Researcher: The target is a bacterial DUF4258 domain-containing protein: MAVRFHPHAQERMSERGATEDEVKATVQQGEQFAAKFGRTGFRRNFALDGEWRGRHYKTKQVEAYAAQEGTDWLVITVITRFF

The starting antibody Fv, numbered sequentially along each chain, is: VH: EVQLQESGPSLVKPSQTLSLTCSVTGDSITYFAWSWIRKFPGNKLEYMGYIDLNGNTSYHPSLKSRISITRDTSKNQYYLQLNSVTTEDTATYYCARDGDNYWGQGTSVTVSS VL: DIVLTQSPATLSVTPGDSVSLSCRASQSVDPYLHWYQQKSHESPRLLIKYAIDRSSGIPSRFSGSGSGTDFTLSINSVETEDFGMYFCQQDATDTITFGGGTKLEIK

A model of the two together, with the target as the first chain:
């Protein structure tokens, strides 16, 4: 199983502070759920204990939204939450 | 850069079928939902329906008996068919990629005898 | 389906004025309420997504607020390029709907 990134997702990852490794781990090891428009969602929390945009957070949650390509996944977008 | 362009007739007679094409460049249509929206005289918008990344559709209930949205991923196009048109279907028709800000320029369709 | 009621139908203002446009939903749509602008002879342009999130490239004078069934688009210090139609849209269900629109026009 390969995880690929649509250019749209790469832009969102940069803007929202999600690394490729975090997104790959989210798709491979995260909680899977049905998302809007026929997409598949994946969610995973990561220990951060660090700063994002000048504020300290304990946890980064990554959500990846993907389309299936055979046995592989194409990530279309990501959302991050910090807490 | 993603671009959408509507094409089809500008004049259709009552009771006929309106058929429109949206041609998409700059990205594959496979991975997003794609919609048709129309703007009536008097500046009212109606969301007609969408086709999702699996080819499944959802339509506005008022149109469900006469609307069809389909796609051809090999041509990177998706289509609107609206059966049994009346003068009340006169509008500007837009194609759009759902979830972001990509819209076609719109195509004006008049239904008249 | 979910009915979105926009008020007022028309706002007549002078450039520099600040305005608020209302969108009221027949049931909760949180957070799936979006705002579009449409100028004459142009396609709709997404301003605000998810009630409060300004779309890329949208000036900071536009802001969204509200929750549940009551939502507001605010424009601080209206500029001449802001005149046109404003629509709210919900996609909380598979039946996506627009509000009736508010026309922002020069006084």
């Amino acid at each position: 199983m390969a995880v690929r990134f649509h250019p749209h997702a790469q832009e969102r990852m940069s803007e929202r502070g999600a690394t490729e490794d975090e997104v790959k781990a989210t798709v491979q090891q995260g909680e899977q759920f049905a998302a809007k428009f026929g997409r598949t969602g994946f969610r995973r929390n990561f220990a951060l204990d660090g700063e994002w945009r000048g504020r300290h957070y304990k946890t980064k949650q990554v959500e990846a939204y993907a389309a299936q390509e055979g046995t592989d996944w194409l990530v279309i977008t990501v959302i991050t939450r910090f807490f | 850069e993603v671009q959408l362009q509507e094409s089809g007739p500008s004049l259709v007679k009552p009771s006929q079928t309106l058929s429109l094409t949206c041609s998409v460049t700059g990205d594959s249509i496979t991975y997003f939902a794609w919609s048709w929206i129309r703007k009536f005289p008097g500046n009212k918008l109606e969301y007609m329906g969408y086709i999702d990344l699996n080819g499944n559709t959802s339509y506005h209930p008022s149109l469900k008996s006469r609307i069809s949205i389909t796609r051809d991923t090999s041509k990177n196009q998706y289509y609107l068919q609206l059966n049994s048109v009346t003068t009340e279907d006169t509008a500007t028709y837009y194609c759009a990629r759902d979830g972001d800000n990509y819209w076609g320029q719109g195509t004006s369709v008049t239904v008249s005898s | 389906d979910i009915v979105l009621t926009q008020s007022p139908a028309t706002l007549s203002v002078t450039p520099g004025d600040s305005v608020s446009l209302s969108c009221r939903a027949s049931q909760s749509v949180d957070p799936y309420l979006h705002w579009y602008q449409q100028k004459s002879h142009e396609s709709p342009r997404l301003l605000i997504k998810y009630a409060i999130d300004r779309s890329s490239g949208i000036p900071s004078r536009f802001s969204g607020s509200g929750s549940g069934t009551d939502f507001t688009l605010s424009i601080n210090s209206v500029e001449t390029e802001d005149f046109g139609m404003y629509f709210c849209q919900q996609d909380a269900t598979d039946t996506i709907t627009f509000g009736g629109g508010t026309k922002l026009e020069i006084k």

Modeller: Nothing here is measured; all structures and effects on binding are predictions.

Researcher: What verdict would you give VH Y31→R + VL Y32→Q? VH Y31 lies against target A67, E69, L74 and I76 and hydrogen-bonds to E69, while VL Y32 rests on target K36.

Modeller: Unfavourable; predicted binding goes down. No reliable pose emerges. Losing the aromatic packing probably hurts, though either edit could be responsible.

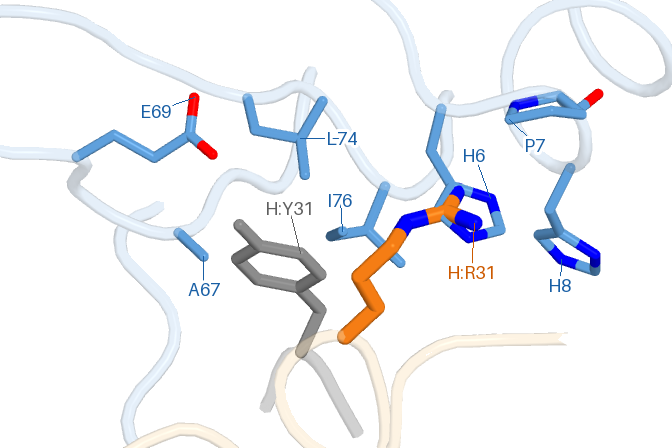
VH Y31→R overlaid on the earlier pose near target A67, E69, L74 and I76, with the old side chain gray, the new orange and the target blue. In every panel, a dashed line is a polar contact in that particular model; a bond that most other predictions lack is treated as absent in the text.

Researcher: Would VL A51→G + VL T93→S be a gain or a loss? Neither original residue has a steady target contact.

Modeller: Neither one, as predicted, so the baseline stays. VL G51 makes no steady contact and VL S93 grazes target K36. A salt bridge appears between VL D53 and target R16, without evident benefit.

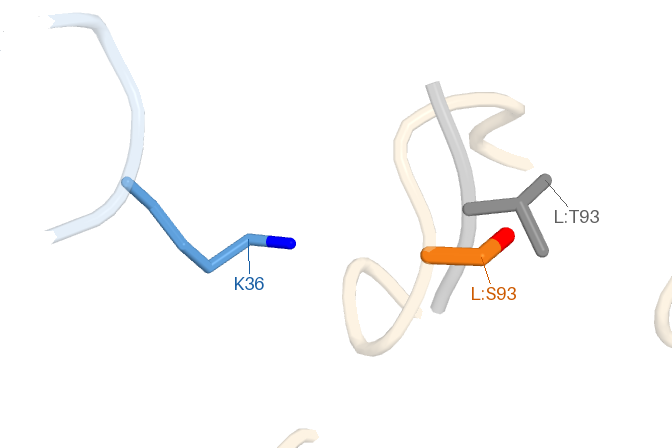
VL T93→S beside target K36.

Researcher: Suppose someone swaps in VH F32→L + VH D52→M. The phenylalanine touches target H6 and I76, the aspartate target F37. Is that an upgrade?

Modeller: No, a large predicted downgrade. The binder has no dependable placement, so contacts cannot tell us which edit does the damage.

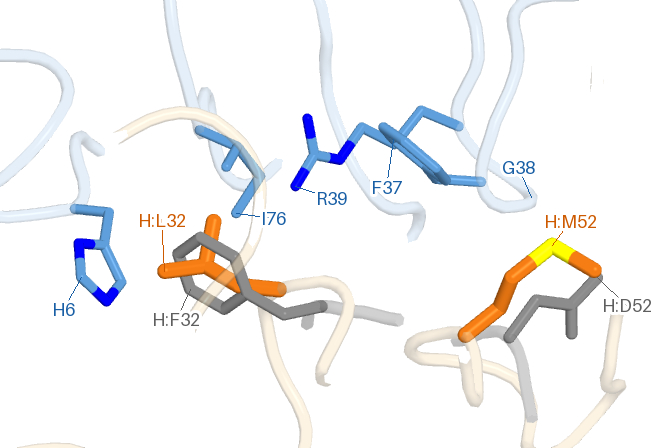
VH F32→L + VH D52→M near target H6, F37, G38, R39 and I76.

Researcher: Gain, loss or no change from VH A33→V + VH N56→S + VL A92→Y? Only VH A33 has a steady contact, with target F37.

Modeller: A predicted loss, with the pose left uncertain. Valine's branching close to the backbone or tyrosine's bulk might fit poorly, but neither is isolated.

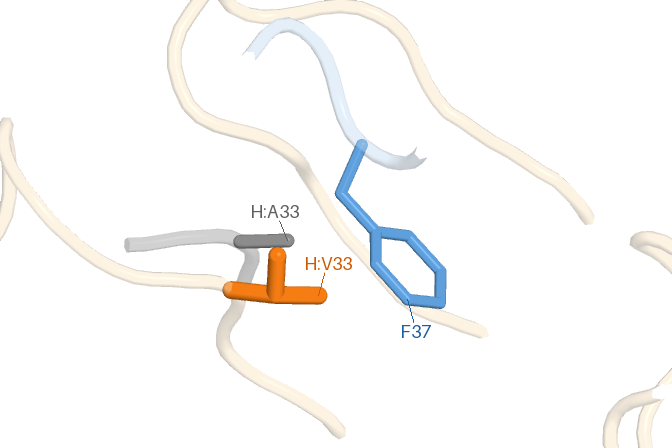
VH A33→V beside target F37.

Researcher: What is your verdict on VH D27→A + VH Y31→L? The aspartate hydrogen-bonds to target H6, and the tyrosine covers the patch around target E69 and L74.

Modeller: Unfavourable; computed binding falls, and no trustworthy pose remains. Neither new side chain can hydrogen-bond, which may matter at target H6 and E69.

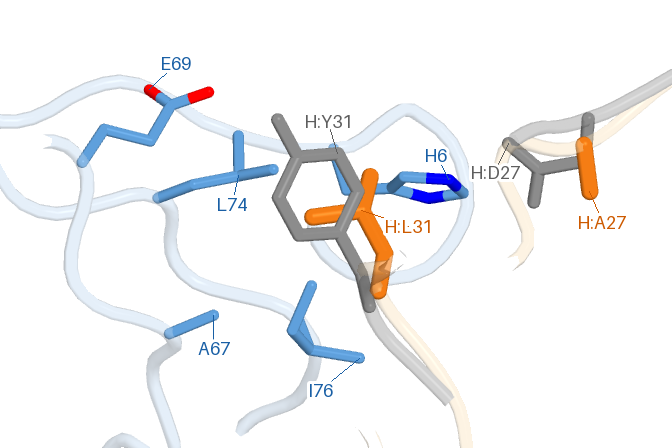
VH D27→A + VH Y31→L overlaid on the earlier pose near target H6, E69 and L74.

Researcher: Would VH N56→S + VL D94→S be a gain or a loss? Neither residue consistently touches the target.

Modeller: Neither one; expected binding is about level, and we keep the starting design. The serines make no steady contacts either, and the bridge from VL D53 to target R16 again appears without helping.

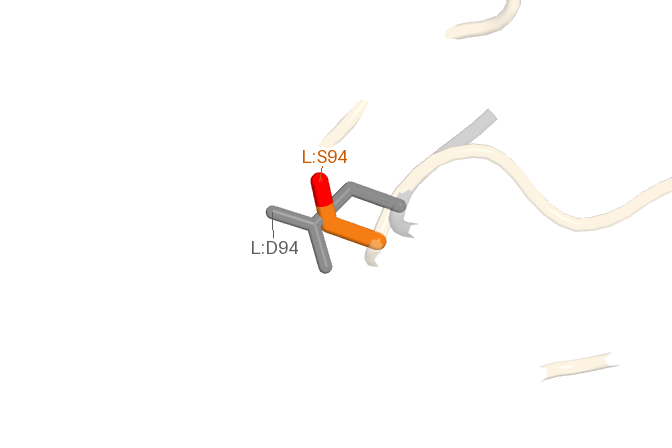
VL D94→S, with no target residue close enough to draw.

Researcher: Suppose we take VL P31→I + VL D53→E, where neither baseline residue holds a steady contact. An upgrade?

Modeller: Yes, a predicted upgrade, and it becomes the baseline. VL I31 brushes target R81. VL E53 lies along target R16 and forms a salt bridge with it, despite the like charge of target E15 nearby. Elsewhere, VL D30 pairs with target R81, VL K49 pairs with target E15, and VL Y50 settles against R16. Glutamate's extra reach may help seat this whole face of VL, though the isoleucine could contribute too.

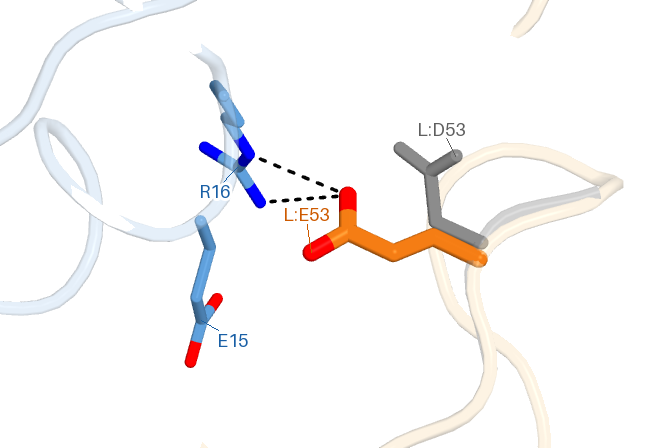
VL D53→E near target E15 and R16, with the old binder overlaid on the new pose.

Researcher: How would you judge VH D27→W + VH F32→I? The aspartate hydrogen-bonds to target H6, and the phenylalanine now touches target H6, H8 and I76.

Modeller: Very unfavourable; predicted binding drops sharply, with no convincing pose. Replacing a small hydrogen-bond partner with a bulky ring while reshaping the nearby packing may disrupt the fit around target H6.

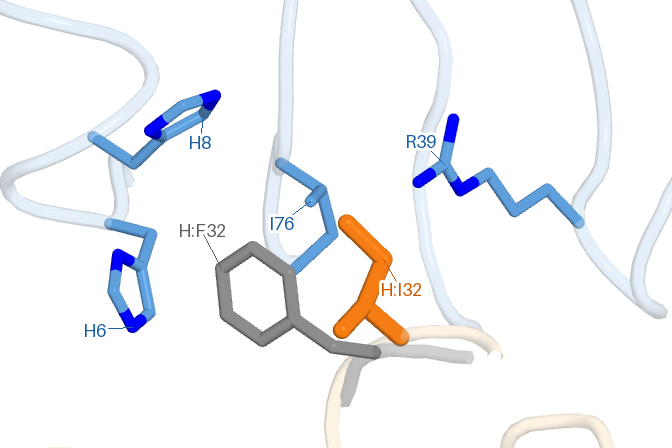
VH F32→I near target H6, H8, R39 and I76.

Researcher: Is VH D52→E + VH D98→Y + VL Y32→N a gain or a loss? Both aspartates rest against target F37, and the tyrosine skims target Y65, I79 and R81.

Modeller: A large predicted loss. The complex has no reliable arrangement. Two larger side chains might crowd target F37, but that is only an inference.

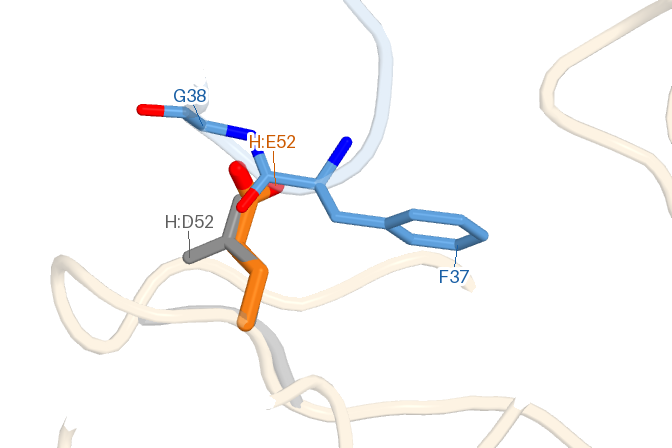
VH D52→E beside target F37 and G38.

Researcher: Gain, loss or no change from VH D98→E + VL Y50→E? The aspartate touches target F37, the tyrosine target R16 and I79.

Modeller: A predicted gain, and both edits enter the baseline. VH E98 keeps the F37 contact, VL E50 forms a salt bridge with target R16, and VL Y32 now leans on target I79. Another carboxylate plausibly suits the positive arginine, although the two edits cannot be separated.

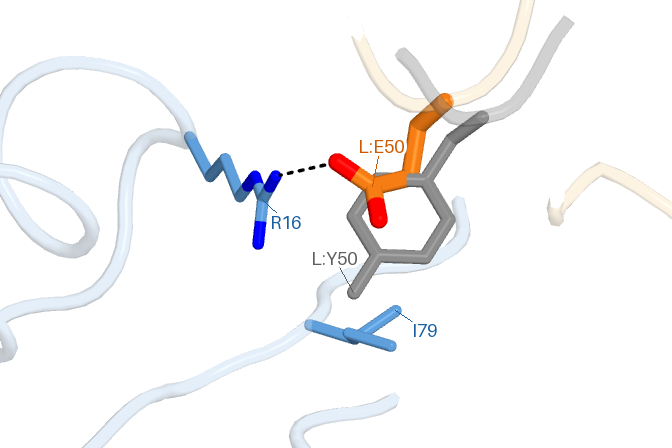
VL Y50→E near target R16 and I79.

Researcher: Suppose someone swaps in VH Y50→I + VH E98→Y, replacing two residues that touch target F37. Is that an upgrade?

Modeller: No, a modelled downgrade. Both replacements still touch F37, but VH N54 loses its hydrogen bond to the target G38 backbone, VL D30 its bridge to target R81, and VL Y32 its contact with target I79. VL K49 also comes near the like-charged target R16. Repacking around F37 may shift the wider interface.

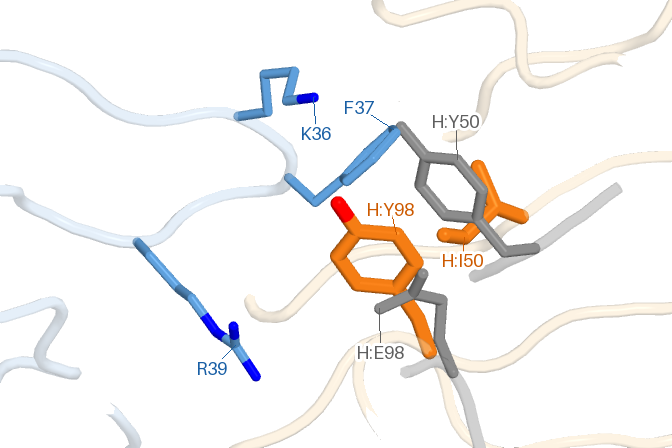
VH Y50→I + VH E98→Y near target K36, F37 and R39.

Researcher: Gain, loss or no change from VH F32→L + VH Y50→I? The phenylalanine meets target H6, H8 and I76, the tyrosine target F37.

Modeller: A predicted loss. Both new residues keep those partners. VH Y31 trades target A67 and E69 for H6, while VL D94 gains contact with target K36 and the F37 backbone. These shifts offer no clear explanation. VH Y50→I recurs in two losing designs, suggesting that F37 prefers an aromatic neighbour there.

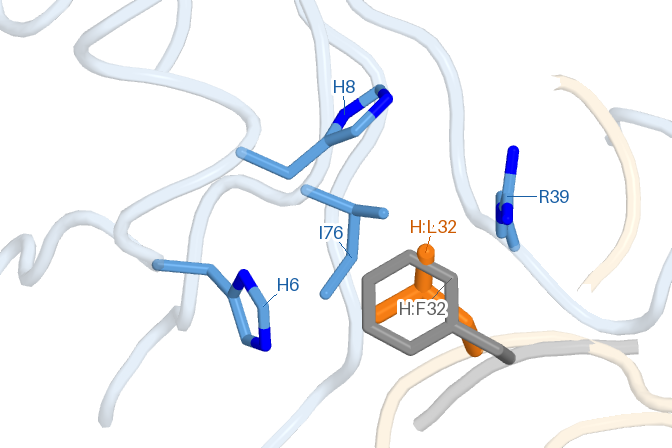
VH F32→L near target H6, H8, R39 and I76.

Researcher: What verdict would you give VH F32→L + VH A33→L + VH L53→Q? The phenylalanine touches target H6, H8 and I76, and the alanine target F37. VH L53 makes a backbone-to-backbone hydrogen bond with F37 and lies against target G38, R39 and A67.

Modeller: Very favourable; predicted binding rises sharply, giving a new baseline. VH L32 keeps H6 and I76, and VH L33 rests on F37. VH Q53 hydrogen-bonds to R39 and the backbone of F37 and G38 while still touching A67. New salt bridges join VH E98 to target R39 and VH D100 to target R12. VH Y31 again trades A67 and E69 for H6, so its E69 bond looks dispensable.

Glutamine's amide probably satisfies polar groups that leucine could only cover, and VH L33 may fill the space beside F37 better than alanine. VH F32→L also occurs in losing designs, so it may be merely tolerated.

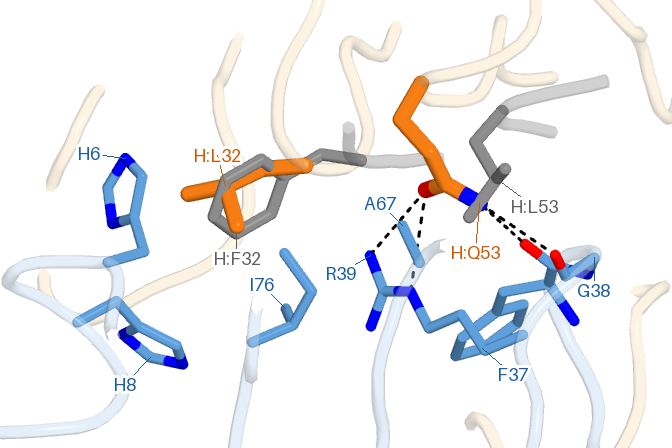
VH L53→Q + VH F32→L near target H6, F37, G38, R39, A67 and I76.

Researcher: Would VH Q53→L + VL I31→P be a gain or a loss? The glutamine has those hydrogen bonds to target F37, G38 and R39, and the isoleucine now touches target I79.

Modeller: A computed loss. VH L53 contacts target G38 and A67 without the hydrogen bonds, VL P31 has no steady partner, and VL E50 stops packing against target R16. VH Y31 regains target E69 and VH D52 meets F37, apparently without compensating. At least one of the two replaced residues seems to matter.

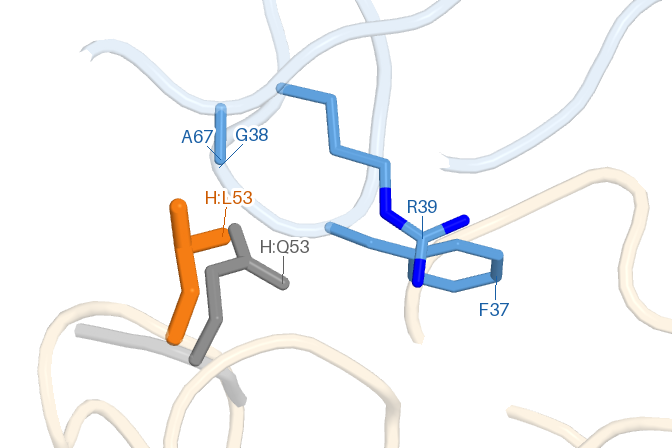
VH Q53→L near target F37, G38, R39 and A67.

Researcher: Suppose we take VL E50→M + VL A92→V. The glutamate packs and pairs with target R16, while the alanine grazes target K36. An upgrade?

Modeller: No, more of a wash in the predictions, so the baseline stands. VL M50 and VL Y32 settle on target I79, VL V92 still only grazes K36, and VL K49 loses its packing on target R12. Hydrophobic contact may offset the missing salt bridge.

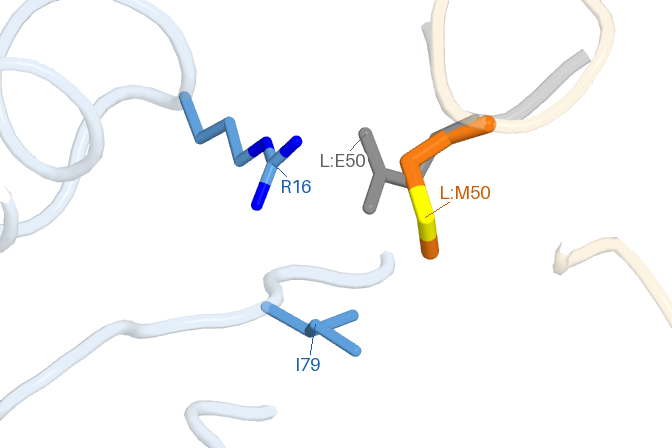
VL E50→M near target R16 and I79.

Researcher: Gain, loss or no change from VH Q53→W + VL K49→E? The glutamine bonds to target F37, G38 and R39. The lysine, a framework residue, pairs with target E15 and lies against the like-charged target R12.

Modeller: A large predicted loss. VH W53 touches target R39 and A67 but lacks the hydrogen bonds, and VH E98 loses its bridge to R39. VL E49 bridges target R12 and R16 but now faces the negative E15. VL Y32 gains target K36 and Y65. The disrupted network around R39, repulsion from E15, or both probably outweigh these additions.

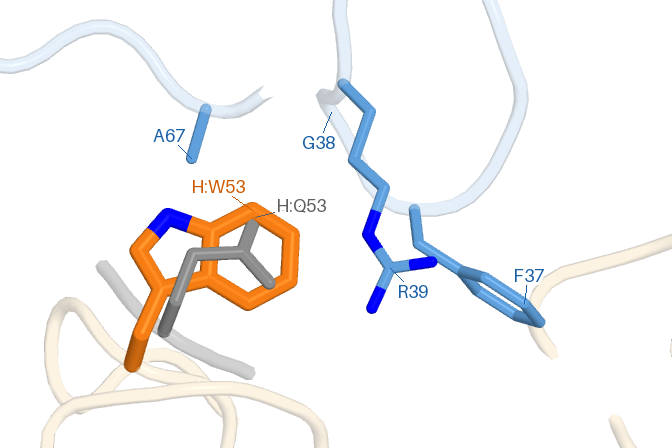
VH Q53→W near target F37, G38, R39 and A67.

Researcher: What is your verdict on VH L33→A + VL E53→D? The leucine rests on target F37, and the glutamate packs and pairs with target R16, close to target E15.

Modeller: Very unfavourable; expected binding falls steeply. VH A33 still touches F37, and VL D53 bridges target R12 and R16, but neither VL D53 nor VL E50 packs against R16. VH D100 also loses its bridge to R12. The shorter side chains probably fit less snugly, though their shares of the loss are unknown.

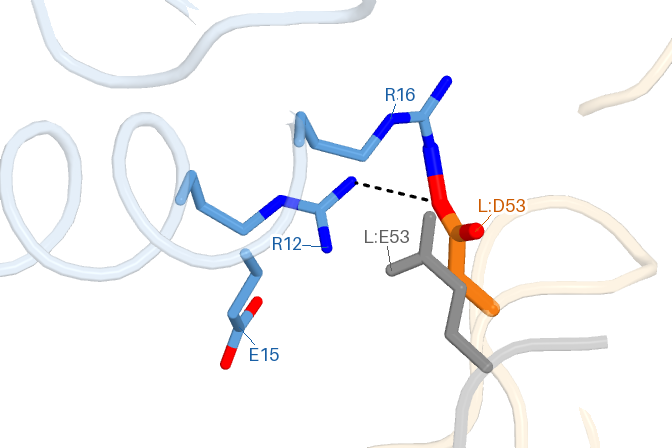
VL E53→D near target R12, E15 and R16.

Researcher: Which design comes out best overall?

Modeller: The one carrying VH F32→L + VH A33→L + VH L53→Q + VH D98→E + VL P31→I + VL Y50→E + VL D53→E. It has a confidently modelled interface and is predicted to bind far better than the start: VH: EVQLQESGPSLVKPSQTLSLTCSVTGDSITYLLWSWIRKFPGNKLEYMGYIDQNGNTSYHPSLKSRISITRDTSKNQYYLQLNSVTTEDTATYYCAREGDNYWGQGTSVTVSS VL: DIVLTQSPATLSVTPGDSVSLSCRASQSVDIYLHWYQQKSHESPRLLIKEAIERSSGIPSRFSGSGSGTDFTLSINSVETEDFGMYFCQQDATDTITFGGGTKLEIK

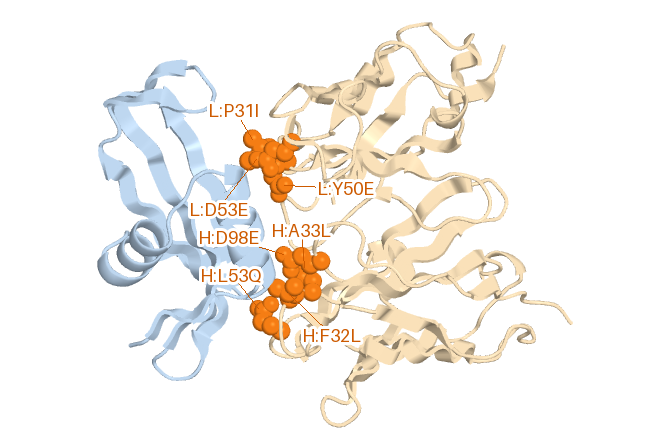
The whole final complex, with the target pale blue, the binder pale orange and side chains that differ from the start as orange spheres.

Researcher: What does this target want from a binder?

Modeller: The predictions favour hydrophobic and aromatic packing around target F37, supplied by VH L33, VH Y50 and VL I96. The polar groups beside it suit polar partners: VH Q53 for the loop backbone and R39, VH E98 for R39, and VL D91 for target K36. Around target H6, L74 and I76, they favour keeping the hydrogen bond from VH D27, the ring of VH Y31 and a hydrophobic residue such as leucine at VH 32.

The target's helical charges suit complementary ones: VH D100 for R12, VL K49 for E15, and glutamate at VL 53 for R16. VL 50 appears to accept either glutamate for R16 or methionine for target I79. VL I31 also covers I79, and VL D30 pairs with target R81.

The predictions disfavour designs that remove the tyrosine at VH 31 or VH 50, put tyrosine at VH 98, replace VH Q53 with a hydrophobic residue, reverse the charge at VL 49, or shorten VH L33 and VL E53. Designs that enlarge VH D52 also fare poorly. All these edits come in combinations, so each single-position preference remains an inference.